# Fitting a minibinder to a DUF192 protein

A tryptophan sits beside a phenylalanine on a helix of the target, a DUF192 domain-containing protein from Clostridia. This helix and several loops form the site for a 91-residue minibinder. All structures and binding outcomes here come from computation, and none has been measured.

Target sequence: MILNLDNNQLLCRHTIQANTFWKRLCGLLPYKSLPPGQGMLIAPCKSVHTFFMRFPIDVIYLDRELRVLALYENVPRGKTLPYHKKAYSVLELPAGTIKATGTQAGHRLQAGAG

Starting binder: DDEYKFTREQLFMLLKFGFEELKEEFEDLDEDIKNDEEIKELYEEFKEAKSYFEYLYDNGIYSLEAFEELKEMLEEIDDAFRESVYELENQ

Predicted structure:
Amino acid sequence: MILNLDNNQLLCRHTIQANTFWKRLCGLLPYKSLPPGQGMLIAPCKSVHTFFMRFPIDVIYLDRELRVLALYENVPRGKTLPYHKKAYSVLELPAGTIKATGTQAGHRLQAGAG
Amino acid sequence: DDEYKFTREQLFMLLKFGFEELKEEFEDLDEDIKNDEEIKELYEEFKEAKSYFEYLYDNGIYSLEAFEELKEMLEEIDDAFRESVYELENQ
Repeated sequence: MILNLDNNQLLCRHTIQANTFWKRLCGLLPYKSLPPGQGMLIAPCKSVHTFFMRFPIDVIYLDRELRVLALYENVPRGKTLPYHKKAYSVLELPAGTIKATGTQAGHRLQAGAG
Repeated sequence: DDEYKFTREQLFMLLKFGFEELKEEFEDLDEDIKNDEEIKELYEEFKEAKSYFEYLYDNGIYSLEAFEELKEMLEEIDDAFRESVYELENQ
């Protein structure tokens, strides 16, 4: 699970780990949807795209200490998001999660069980 | 987890994005890391793999055998890149 330490809001209850080369490259493309409370953490990763995605997502770029570097809300399919030099991982969430949790750049996240 | 079957073109587009991201990571390295001899050799290997990929992609040659070969090449280069950069950053 991923918790926002700055405001105690839960970003996701269950986190899919994309930590192999192929899983990092595929991301959420194999999925028809991402139910509320489920997210994907892609690591190592400094940029993502949404080509061939079947649903919009929220995207959070994180440094090695899980500090939020950048956020992109409601990203539609067919987009390439910017490369971020200091990013170590990217968190992909159901669209609307960033707004619902009030997560902002500079916030620190905590990952449990992965 | 529904298994989605990618078309051959989609598989090659995934490789395209993989090559482009790793190219950006090579080019974004600090200058002292870029000048490391192992990093330079790895970048030459990367450029050769990318040229082979681009030939196939630009000519619409989306064979599954070529895909598997390129996927393995890119994976090996990606793994070596991350290990070498980690070591250099932590000397």

Each round makes substitutions in the parent, the best binder so far, and is judged against it.

## Round 1: D2L + D78L

Binder loop residue D2 grazes target P30, while D78, on helix 4, lies against target F21 and forms a salt bridge with target R24. The pair is predicted to impair binding severely. No reliable bound arrangement emerges, so contacts cannot explain the loss.

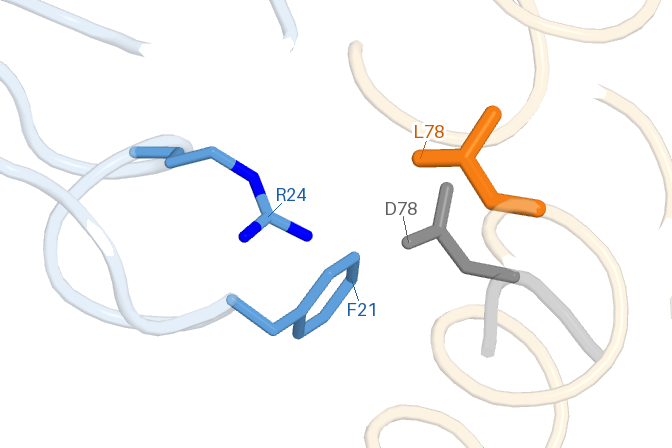
D78L beside target F21 and R24, with the old side chain gray, the new one orange and target residues blue. The close-ups each come from a single predicted structure, whose polar contacts are dashed; the text goes by what most predictions agree on, which may be fewer bonds.

## Round 2: Y4L + F6L + E21Q

In the binder's opening loop, Y4 touches target P30, and F6 touches target C26 and L29. On helix 1, E21 hydrogen-bonds to the backbone of target K46.

The set is predicted to improve binding and becomes the parent. L4 now meets target L29, L6 reaches target F52, and Q21 bonds to the backbone of target S47. The leucines may fit this nonpolar patch better, and glutamine can both donate and accept hydrogen bonds, but their contributions cannot be separated.

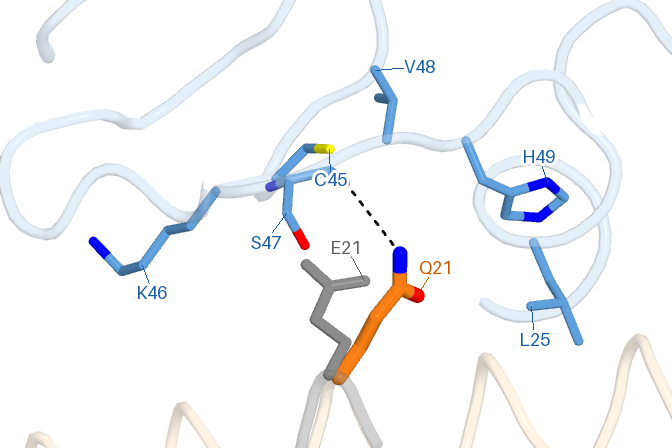
E21Q among target L25, K46, S47 and H49.

## Round 3: E3V + L14I + E75D

Binder E3 skims target P30 and R54, L14 nestles among target L25, L29 and F52, and E75 rests on target F21. These substitutions are predicted to impair binding. I14 keeps those partners and adds target W22, V3 remains peripheral, and D75 only brushes target F21 and W22. The shorter acid or isoleucine's branching may fit less well.

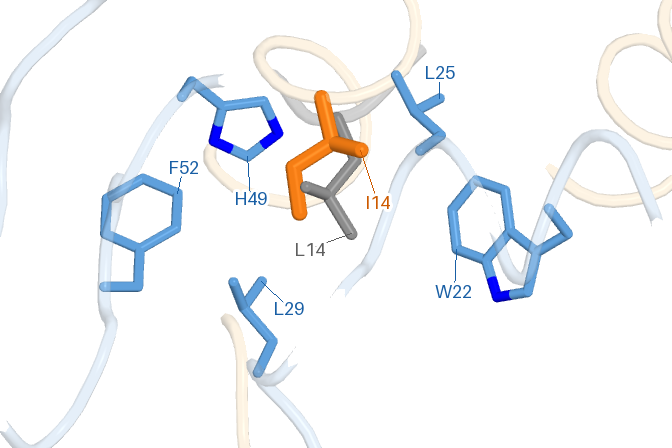
L14I with target W22, L25, L29 and F52.

## Round 4: L6F + D28M + L74V

Binder L6 contacts target F52, and L74 contacts target F21. D28, on helix 1, hydrogen-bonds to target Y83 and pairs with the charge of target K85.

A large impairment of binding is predicted. F6 shifts to target L29 and P30, and V74 retains its partner. M28 keeps a backbone hydrogen bond to target K85 but loses both polar side-chain interactions, a plausible cost.

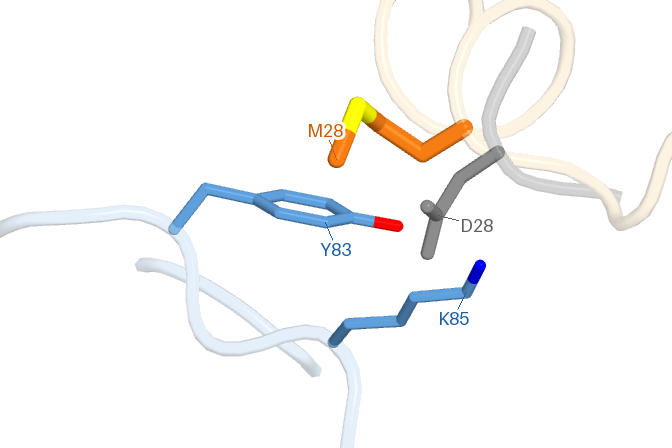
D28M beside target Y83 and K85.

## Round 5: F17Q + E75Y

Binder F17 lies against target H49 and F51, and E75 against target F21. Together, the changes are predicted to impair binding greatly. Both new residues keep the same partners, so contacts reveal little. Glutamine may be a poor replacement for a ring between aromatic neighbours.

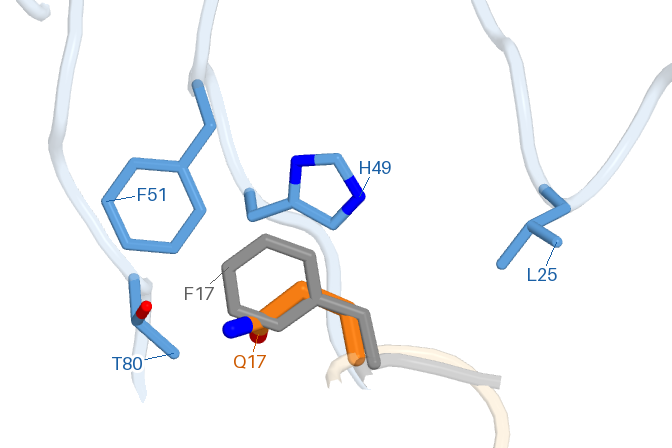
F17Q with target H49 and F51.

## Round 6: L14S + D28W + K71Y

Binder L14 occupies the target's L25, L29 and F52 patch, D28 bonds to target Y83 and K85, and K71 leans on target W22. Predicted binding is strongly impaired. Although Y71 gains contacts, S14 reaches only target L25, and W28 loses aspartate's hydrogen bonds and salt bridge. Those losses probably outweigh the gains.

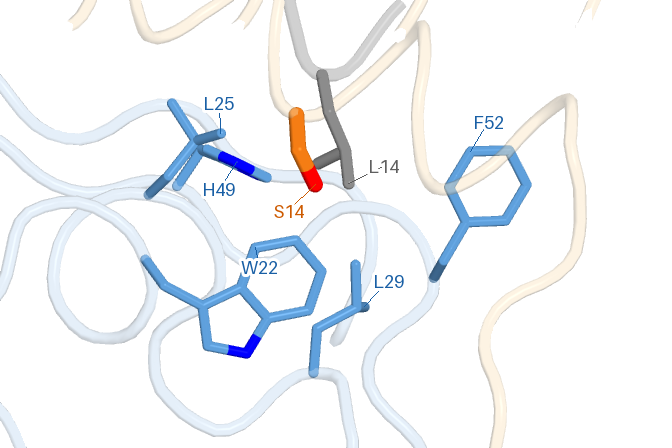
L14S facing target L25, L29 and F52.

## Round 7: E24F + F67Y + K71R

Binder E24 touches target Y83, while F67 and K71 both meet target W22. This combination is predicted to impair binding sharply. All three positions keep their partners, but binder L14 loses target F52 and Q21 loses its bond to target S47. The larger side chains may nudge the interface out of register.

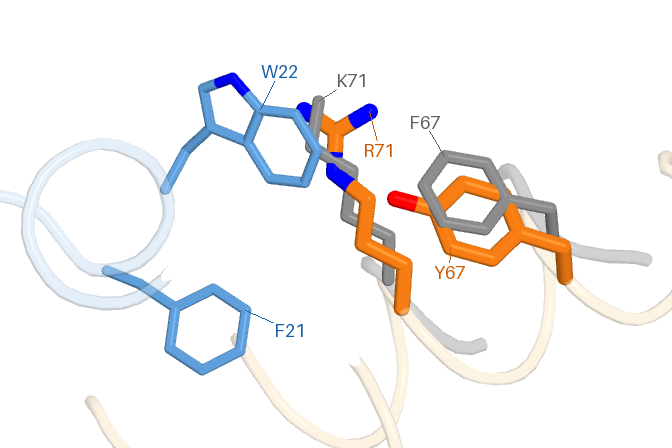
F67Y + K71R beside target F21 and W22.

## Round 8: L4M + E75D

Binder L4 rests on target L29, and E75 on target F21. The prediction is impaired binding. M4 finds no lasting contact, while D75 hydrogen-bonds to the backbone of target F21 and W22. Losing the loop's foothold may matter, though E75D also featured in round 3 and could contribute.

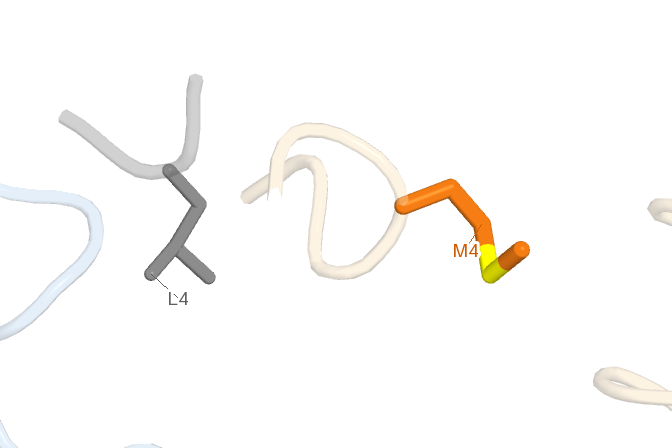
L4M, with the old binder overlaid on the new pose.

## Round 9: L6V + D28Y

Binder L6 meets target F52, and D28 engages target Y83 and K85. Replacing both is predicted to impair binding heavily. V6 makes no stable contact, and Y28 merely rests on target Y83. Valine may be too short, and tyrosine lacks the charge to pair with lysine.

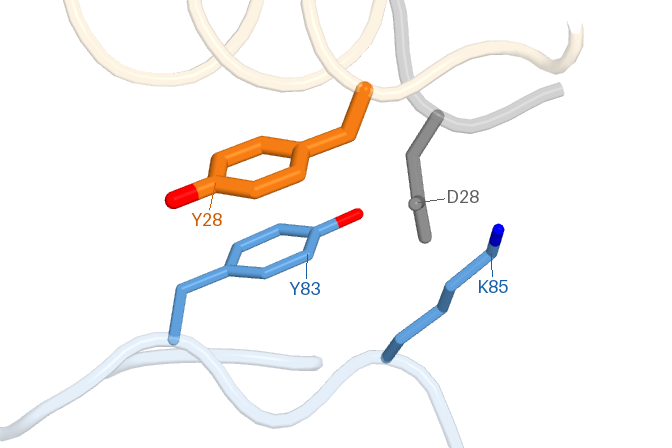
D28Y near target Y83 and K85.

## Round 10: L4V + L14D

Binder L4 and L14 share target L29, with L14 also touching target L25 and F52. Binding is predicted to be greatly impaired. V4 moves to target P30, K32 and R54, and D14 hydrogen-bonds to target H49 and the target C26 backbone. These bonds probably cannot repay the cost of burying a charge among nonpolar residues.

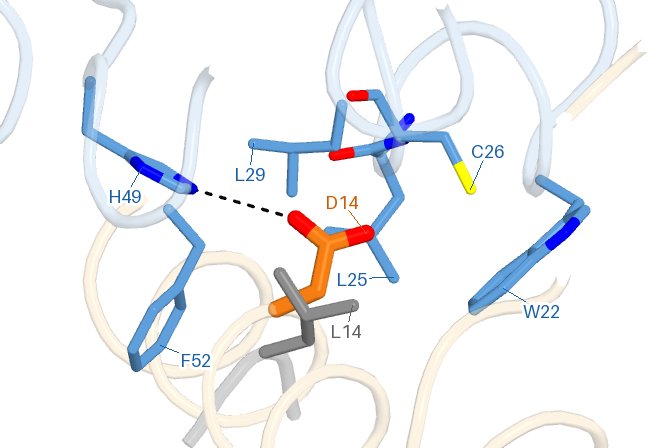
L14D among target L25, C26, L29 and H49.

## Round 11: E25M + Y86E

Binder E25 lies against target K46 and Y83, whereas Y86 has no consistent partner. The pair is predicted to impair binding severely. M25 only grazes target Y83, and E86 remains unengaged. An acid may suit the neighbourhood of target K46 better than methionine does.

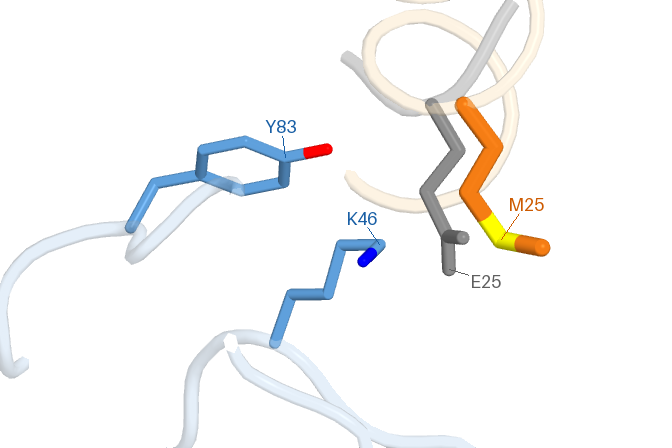
E25M beside target K46 and Y83.

## Round 12: L14E + G18Y

On binder helix 1, L14 covers target L25, L29 and F52, and G18 scarcely reaches target L25. A large predicted impairment follows. E14 loses target F52 and hydrogen-bonds to target H49, while Y18 meets target F21 and L25. Buried charge is again a suspect, as is crowding by the new ring.

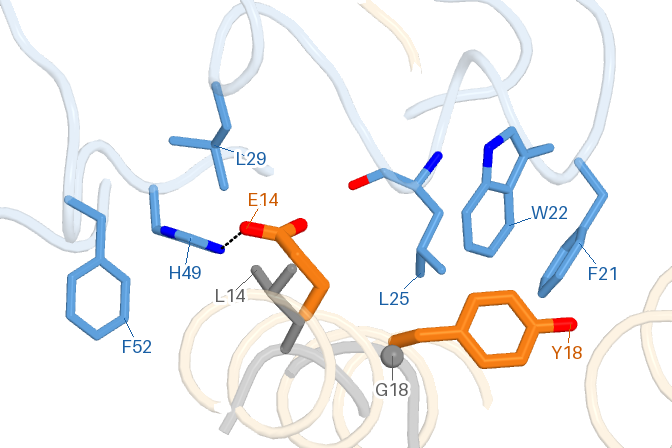
L14E + G18Y with target F21, L25, H49 and F52.

## Round 13: L74M + R82H

On binder helix 4, L74 touches target F21, and R82 touches target P44 while lying near the like charge of target R24. The substitutions are predicted to improve binding, and both are carried forward.

M74 and H82 keep their packing partners, and binder L11 and L15 gain target W22 and F21, respectively. Mostly neutral histidine probably relieves the repulsion, although flexible methionine may also help.

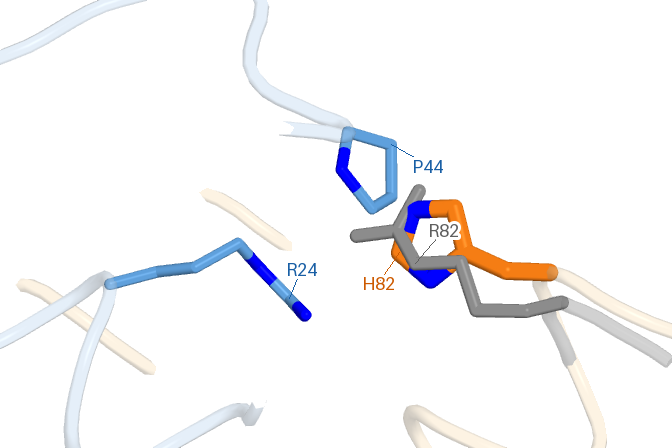
R82H near target R24 and P44.

## Round 14: L4F + L15A + H82Y

In the new parent, L4 touches target W22, L29 and P30, L15 touches target F21, and H82 touches target P44. The set is predicted to impair binding strongly. F4 loses target W22, A15 only skims target L25, and Y82 keeps its partner. Thinner packing around the target's aromatic pair may be responsible, despite new hydrogen bonds elsewhere.

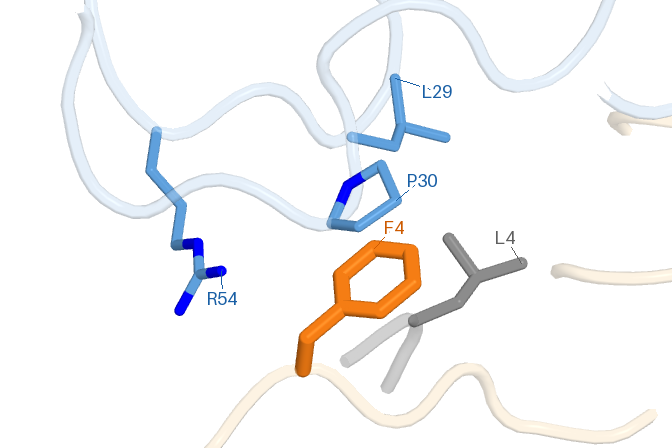
L4F near target L29, P30 and R54, with the old binder overlaid on the new pose.

## Round 15: D2N + D78T

Binder D2 brushes target P30 and Y31, and D78 contacts target F21 and forms a salt bridge with target R24. Predicted binding improves, making this the parent.

N2 settles against target Y31, and T78 keeps target F21 without the salt bridge. Binder K71 and E75 gain target F21 and T20, respectively. The bridge thus appears dispensable, and comparison with round 1 suggests that small polar residues suit one or both positions better than leucine.

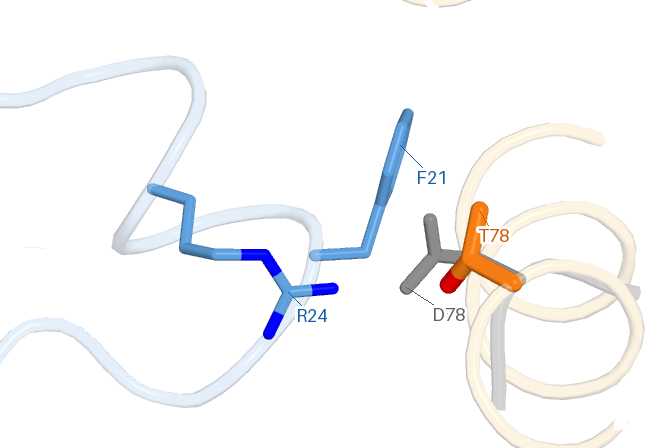
D78T beside target F21 and R24.

## Round 16: M13I + Y86E

Binder M13 rests on target F52, and Y86 now touches target R64. Predicted binding is essentially unchanged, so the parent stays. I13 preserves its contact, while E86 loses target R64. This tolerance hints that E25M drove the loss in round 11, though the parents differ.

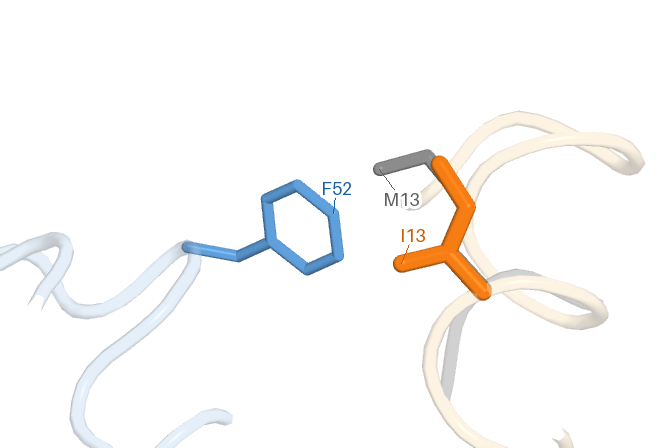
M13I against target F52.

## What this target wants

The best design comes from round 15, carries D2N + Y4L + F6L + E21Q + L74M + D78T + R82H, and is predicted to bind far better than the start.

Final binder: DNELKLTREQLFMLLKFGFEQLKEEFEDLDEDIKNDEEIKELYEEFKEAKSYFEYLYDNGIYSLEAFEELKEMMEEITDAFHESVYELENQ

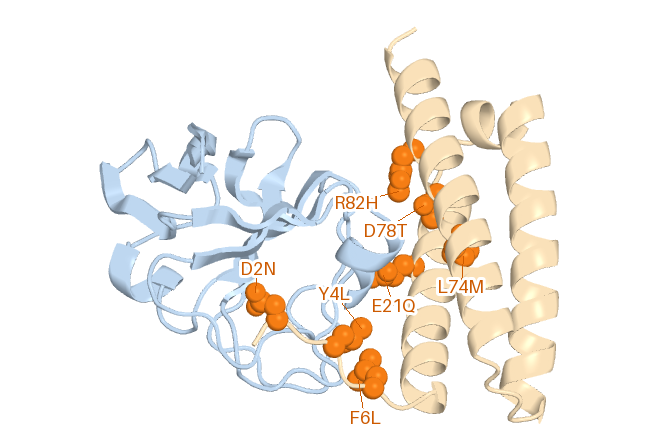
The final complex, with the target pale blue, the binder pale orange and side chains changed from the start as orange spheres.

The predictions favor a nonpolar centre, with binder leucines at 4, 6 and 14 covering target W22, L25, L29 and F52, and an aromatic ring at 17 against target H49 and F51. Binder L11, L15, F67, K71 and M74 surround target F21 and W22.

Around that centre, they favor polar binder residues: glutamine at 21 for the target backbone, acids at 25 and 28 near target K46, Y83 and K85, and largely uncharged side chains at 2, 78 and 82.

They disfavor small polar or charged residues at binder position 14, replacing the acid at 28, and extra bulk at 24, 67 and 71 together. Because substitutions always came in groups, each single-position preference remains an inference.